# A minibinder against a cyclase family protein

## The starting design

The starting design is an 89-residue minibinder that lays its first strand alongside a strand of the target, a cyclase family protein from Candidatus Scalindua sp. All structures and outcomes here are computed, not measured: effects on binding are inferred from how well predicted complexes rate at the interface.

Target sequence: MNVVVFGGSGFFDSHVADSNHTGTHIAALRHFSESGRTICEYSLDELIFKKPFLMDCPKGLEEAIEINDLTALSDLTDPDMLLIRTGFLKCRNQETYTYGHKNPYLSPNAARWIRDKFPYIKAIGIDCISISSYANREMGRKTHRVLLKEDGFKGLSVLIIEDLYIPYEISKLDELMVSSIYIEGIDSARCTVIGVVK

Starting binder: GYRIYILRAGAPLDTSKLSPELKELVKEAKKMSNEELFEALTEIQKLYEKDPDSILIKQMIQVVGNRIGQSVPVSKYKDGDIEIIVYNN

In silico complex, binder last:
């Protein structure tokens, strides 16, 4: 688990070394701030997404996802969830060091742009160990902070789902639901992601 | 028809804030075989198709889908025009 913690006073997170991570997980603001909600404070109905958008963003080692990669969002009416499929999860079982340390990531500028322009997005999921740069920890902390903070934006704190396998046979999702609200230690909760295609 | 993807096995649900109906469904789902879980989710999906805005039906999908994700291996299940596909990482 490769989660960067921010709080006003300190560090709430640990990360798991290279091999056997906890699996698909969801992080809420308390993961990074003592004043934020924990994931178990979310009801099941808050984890139902009626307008998910699946975006293919193929990326190589340590490459940033920038605003120019996300322009398809501008064609949508009030999406409430974004899934980013980079293809990087292919490294998970055979190239575990690469998966854990050299992931592509959402840049802080792109994260801020999402928060500014798409206030109904309540969660972002990604097929990487983290949505943030592991190789550049300072920058990585900024991405999580921008998504999870409650002030400075019109929309709510954006939940982050990481280590999510999104099979390429899925070309769209009509609804997405998340369940399994269990906080293991102080970090994040494992979750089940349920996609519906009509 | 509908396809339901179970993308990742999760931990057991925290039931403390669930309605009595959902708490009972969690208890029932714990007792079900893998085939019974697929049958249950198929029936819930039929209810969802008739009332796709029902929050309770969606929460029932979340409960049974989570239970499937905990224990059912990578597989596909089909009953008529409803298909359930289970993946893990």

In strand 1, the binder's Arg3, Tyr5 and Leu7 form backbone hydrogen bonds with target Val197, Gly195 and Val193. On helix 3, Gln62 bonds to the backbone of target Leu44 and Val178, while Lys58 forms a salt bridge with target Glu175, which also bonds to Tyr48 of helix 2. Each round edits the binder's parent sequence, the best design up to that point.

## Strand 1 and helix 3

In round 1, Leu7→Phe + Lys17→Ala + Lys58→Glu + Val63→Ala ranks far lower than the parent sequence. Phe7 keeps leucine's contacts and adds target Ile170, but Ala17 loses a hydrogen bond to the target's Cys40 backbone. Glu58 pairs with target Lys50 while placing a negative charge beside Glu175, a plausible cost, though no edit is isolated.

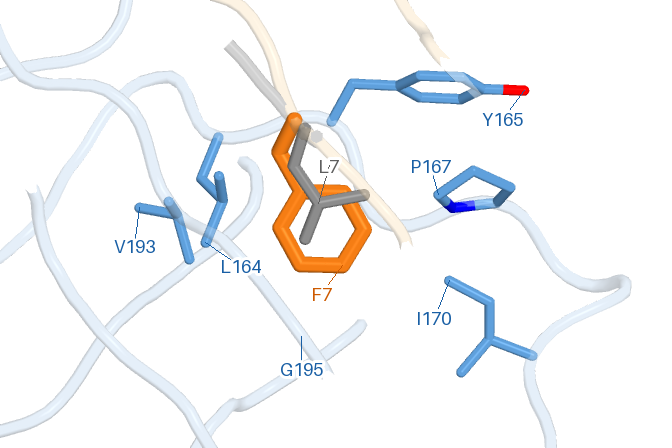
Leu7→Phe near target Leu164, Pro167, Ile170 and Val193, with the old side chain gray, the new one orange and target residues blue. Dashes in these pictures mark polar contacts in a single prediction; the text follows the consensus of the predictions, so the two can differ.

Round 2, Leu7→Val + Ala9→Lys + Gly10→Glu + Ile61→Leu, also ranks much lower. Leu61 still rests on target Met177, but the binder shifts, and the backbone bonds from positions 3, 5 and 7 disappear. A shorter side chain at 7 or long charged ones in the adjoining loop may unsettle the strand pairing.

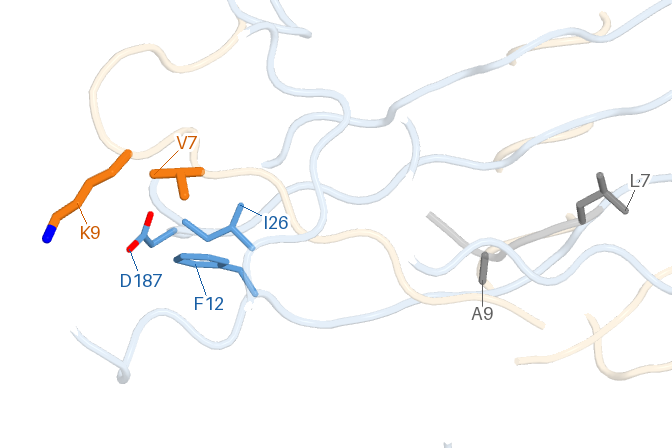
Leu7→Val and Ala9→Lys, with the old binder laid onto the new pose near target Phe12, Ile26 and Asp187.

Lys58→Leu + Tyr87→Pro ranks far lower in round 3. Leu58 lies against target Ile48 and Met177 but cannot form the Glu175 salt bridge. Pro87 gives up tyrosine's contacts with target Pro167 and Glu169, and proline generally suits a strand poorly. The pose moves, and either edit could be responsible.

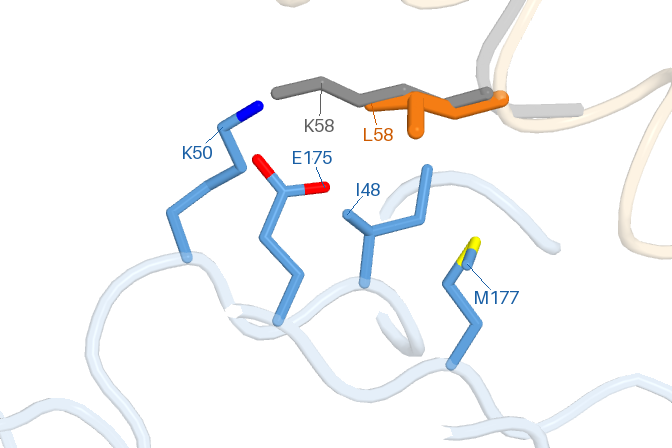
Lys58→Leu among target Ile48, Lys50, Glu175 and Met177.

## The loop after strand 1

Round 4 tries Arg8→Glu + Ile85→Val and ranks level with the parent sequence. Both positions only graze the target before and after, which may explain why even a charge reversal is tolerated.

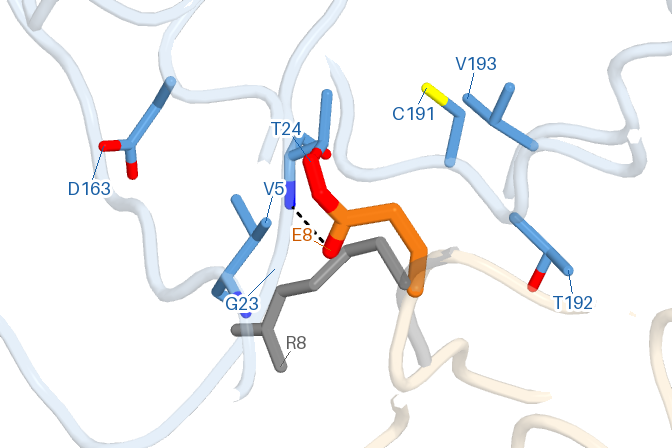
Arg8→Glu near target Thr24, Asp163, Cys191 and Thr192.

Ile4→Met + Ala11→Gly + Leu13→Phe + Gln59→His leaves the ranking about the same in round 5. Met4 settles against target Ile194, Phe13 keeps leucine's contacts with target Leu44 and Ser179, and His59 adds a hydrogen bond to target Asp45. Gly11 loses only a faint contact. The additions bring no net predicted benefit.

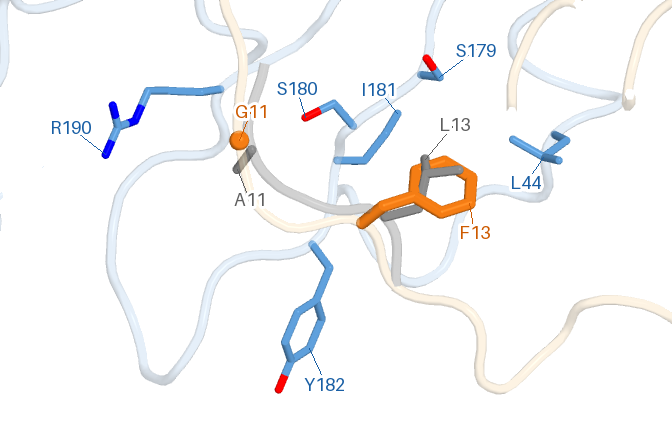
Leu13→Phe and Ala11→Gly near target Leu44, Ser179, Ile181 and Arg190.

In round 6, Ala11→Ser + Arg67→Gln again ranks about even. Ser11 meets target Ile181 and bonds to Arg190, while position 67 stays off the interface. The new bond may merely replace one with water. The starting design remains the parent sequence.

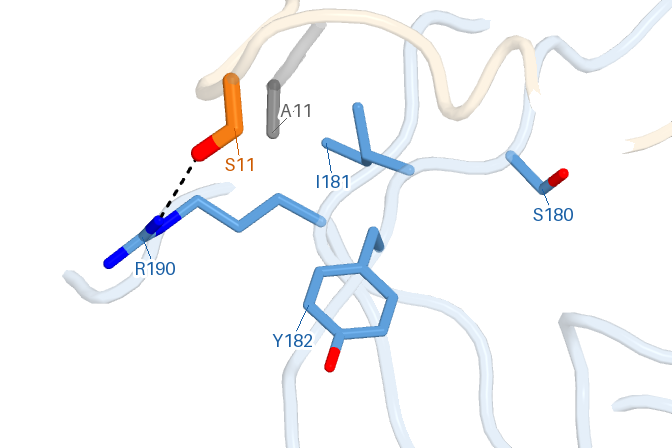
Ala11→Ser beside target Ile181 and Arg190.

## The helical face

Tyr48→Glu + Gln59→Met, in round 7, ranks far lower. The complex can no longer be modelled with confidence, so its contacts are unknown. Tyr48 bonded to target Glu175, and a glutamate there would probably be repelled, although Met59 may also contribute.

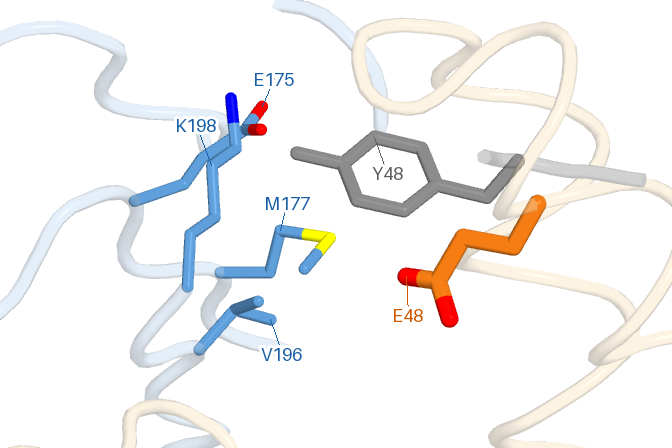
Tyr48→Glu, with the variant laid onto the earlier pose near target Glu175, Met177, Val196 and Lys198.

Round 8 combines Leu13→Gln + Lys17→Arg + Gln59→Phe + Gln62→Tyr and ranks much lower. The binder shifts, and positions 13, 18 and 59 all leave target Leu44. Tyr62 still touches that residue but lacks glutamine's bonds to the target backbone. Loss of either the hydrophobic cover or those bonds could explain the drop.

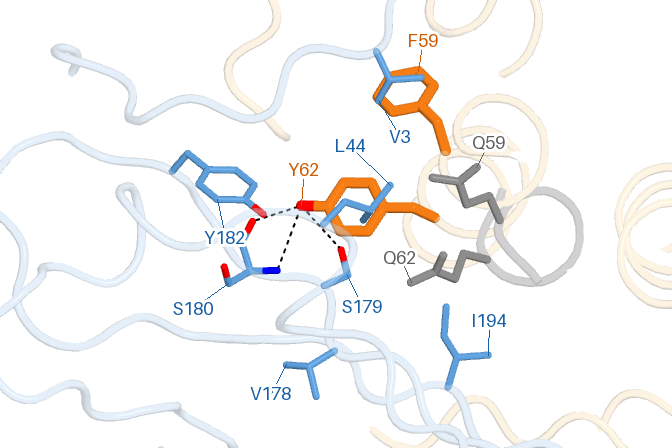
Gln62→Tyr and Gln59→Phe near target Val3, Leu44, Val178 and Ser179.

## Around target Arg190, Thr192 and Tyr165

In round 9, Ala9→Tyr + Lys46→Arg ranks higher and becomes the parent sequence. Where alanine only brushed the target, Tyr9 lies against target Ser9 and Arg190 and hydrogen-bonds to the latter. Arg46 makes no lasting contact, so tyrosine is the likelier contributor, though it is not tested alone.

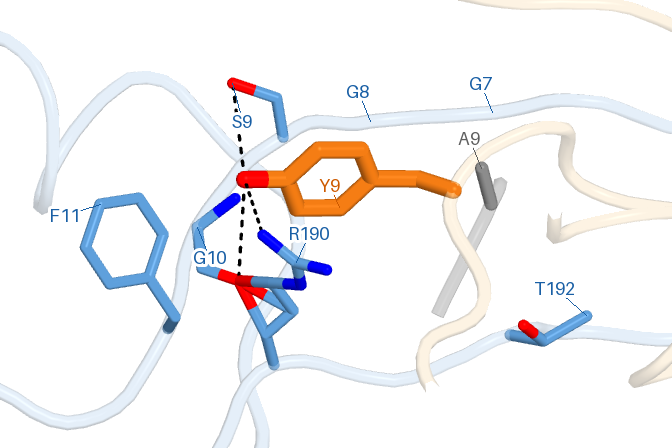
Ala9→Tyr near target Ser9, Arg190 and Thr192.

Tyr2→Ile + Tyr9→Ala + Lys27→Glu + Gln45→Phe ranks higher again in round 10, and all four edits are carried forward. Ile2 largely withdraws from target Val196, while Phe45 packs against it, plausibly a better match for valine than polar glutamine. The restored Ala9 bonds through its backbone to target Arg190, so tyrosine is not required there. Glu27 is away from the interface. The gain belongs to the set as a whole.

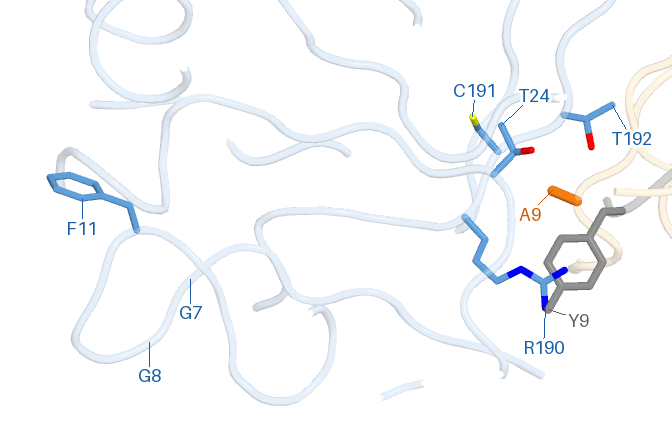
Tyr9→Ala near target Arg190, Cys191 and Thr192.

Round 11 makes the single edit Asn66→Thr, which ranks higher and is kept. Asparagine bonded to both target Ser179 and Thr192; threonine keeps the Ser179 bond and packs against Thr192 instead. A compact side chain offering both a hydroxyl and a methyl group appears to suit this partly polar patch.

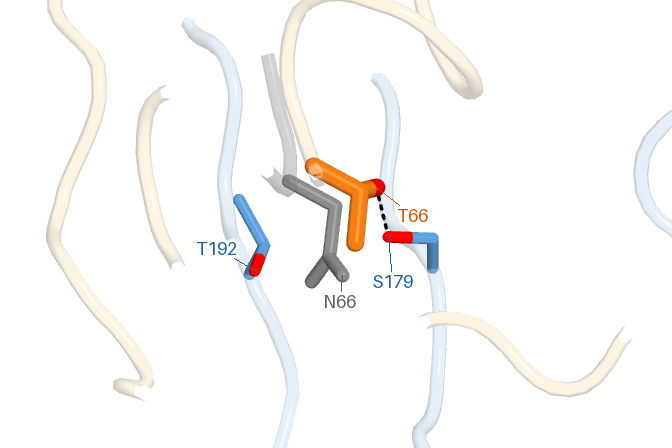
Asn66→Thr beside target Ser179 and Thr192.

With Asn88→Asp, round 12 ranks no differently to speak of, and the parent sequence stays. Either side chain only skims target Tyr165, so the added charge probably has little to act on.

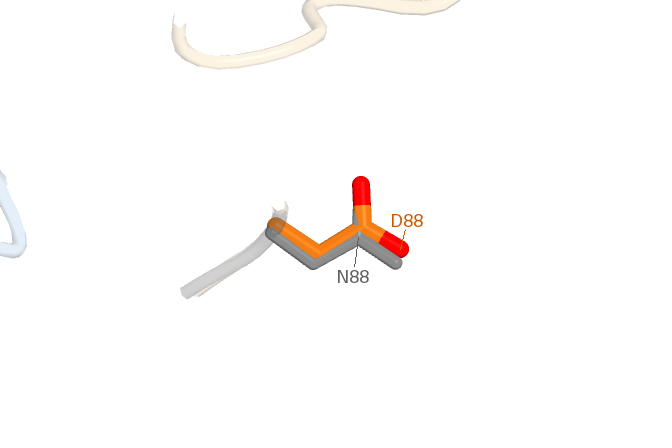
Asn88→Asp, with no target residue close enough to be drawn.

## Helices 2 and 3 and the first strand and loop

Gln62→Pro alone ranks far lower in round 13. Glutamine's bonds to the backbone of target Leu44 and Val178 vanish, along with its packing on Leu44, Ile48 and Met177, and the binder shifts. Proline may also distort helix 3, but the loss of those bonds is shared with the tyrosine variant.

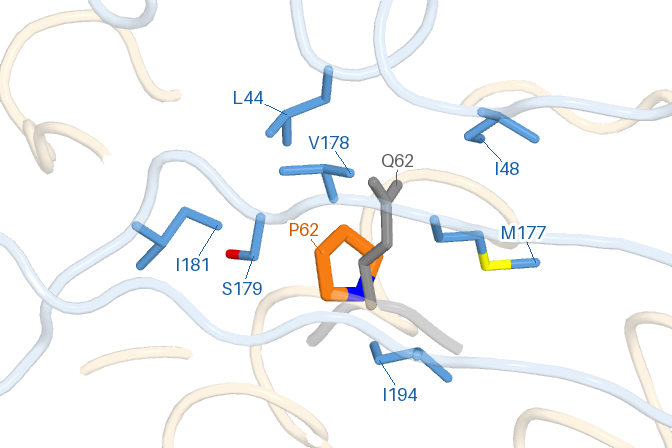
Gln62→Pro among target Leu44, Ile48, Met177, Val178 and Ser179.

In round 14, Asp14→Ser + Tyr48→Asn ranks far below the parent sequence. Ser14 rests on target Tyr182, which aspartate only grazed. Asn48 scarcely reaches target Glu175, losing tyrosine's hydrogen bond and its packing on target Val196 and Lys198.

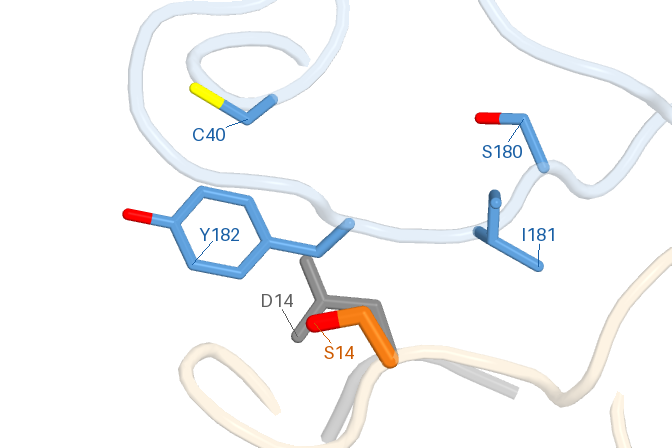
Asp14→Ser near target Cys40, Ser180, Ile181 and Tyr182.

Tyr48→Asn on its own, in round 15, ranks lower, though less severely. The same tyrosine contacts are lost, suggesting that this position needs the ring's reach and surface as well as a hydrogen-bond donor. The comparison implies that Asp14→Ser added to the previous drop, for reasons its contacts do not reveal.

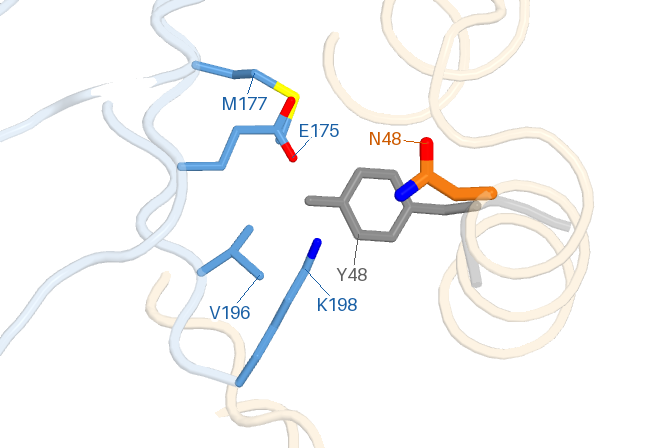
Tyr48→Asn near target Glu175, Met177, Val196 and Lys198.

Round 16, Leu7→Glu + Ala11→Glu, ranks far lower. Leu7 lay against target Thr24 and Leu164, and Ala11 against Ile181. Neither glutamate holds a contact, the backbone bond to target Val193 breaks, and the binder moves. Charges probably fit poorly on these largely nonpolar surfaces.

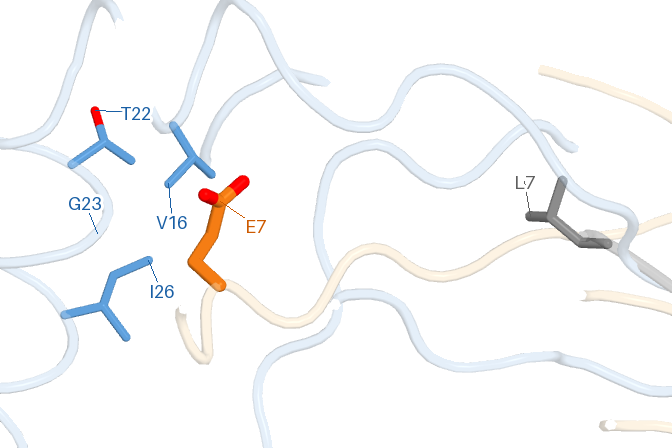
Leu7→Glu, with the old binder laid onto the new pose near target Val16, Thr22, Gly23 and Ile26.

## The resulting design and what the target favors

The best design is that of round 11, carrying Tyr2→Ile + Lys27→Glu + Gln45→Phe + Lys46→Arg + Asn66→Thr. It ranks far higher than the start, with a confidently predicted interface.

Final binder: GIRIYILRAGAPLDTSKLSPELKELVEEAKKMSNEELFEALTEIFRLYEKDPDSILIKQMIQVVGTRIGQSVPVSKYKDGDIEIIVYNN

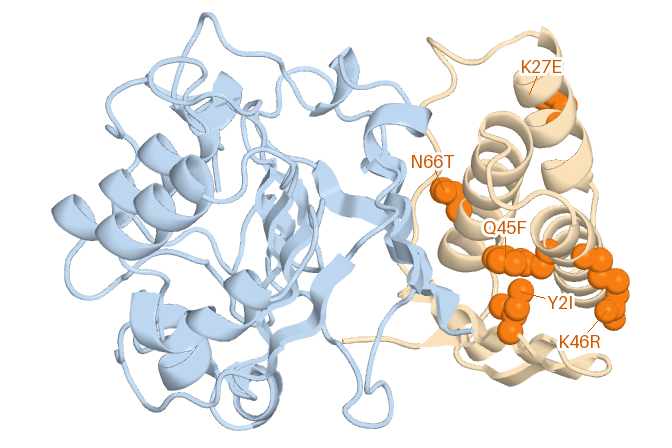
The whole final complex, with the target pale blue, the binder pale orange and side chains that differ from the start as orange spheres.

The predictions favor a binder whose first strand pairs with target Val193, Gly195 and Val197, with leucine at position 7 against target Leu164. On the helices, single edits support Tyr48 reaching target Glu175 and Val196, Gln62 bonding to the backbone of target Leu44 and Val178, and Thr66 meeting target Ser179 and Thr192. Combined edits give weaker support to Phe45 on target Val196, Lys58 paired with Glu175, Tyr87 against target Tyr165 and Pro167, and hydrophobic cover over target Leu44. Peripheral binder positions 8, 67, 85 and 88 tolerate the changes tried.

The predictions argue against shortening Tyr48 or placing proline at 62 and, less directly, against acidic side chains facing target Glu175 or charges on the nonpolar contacts of binder positions 7 and 11.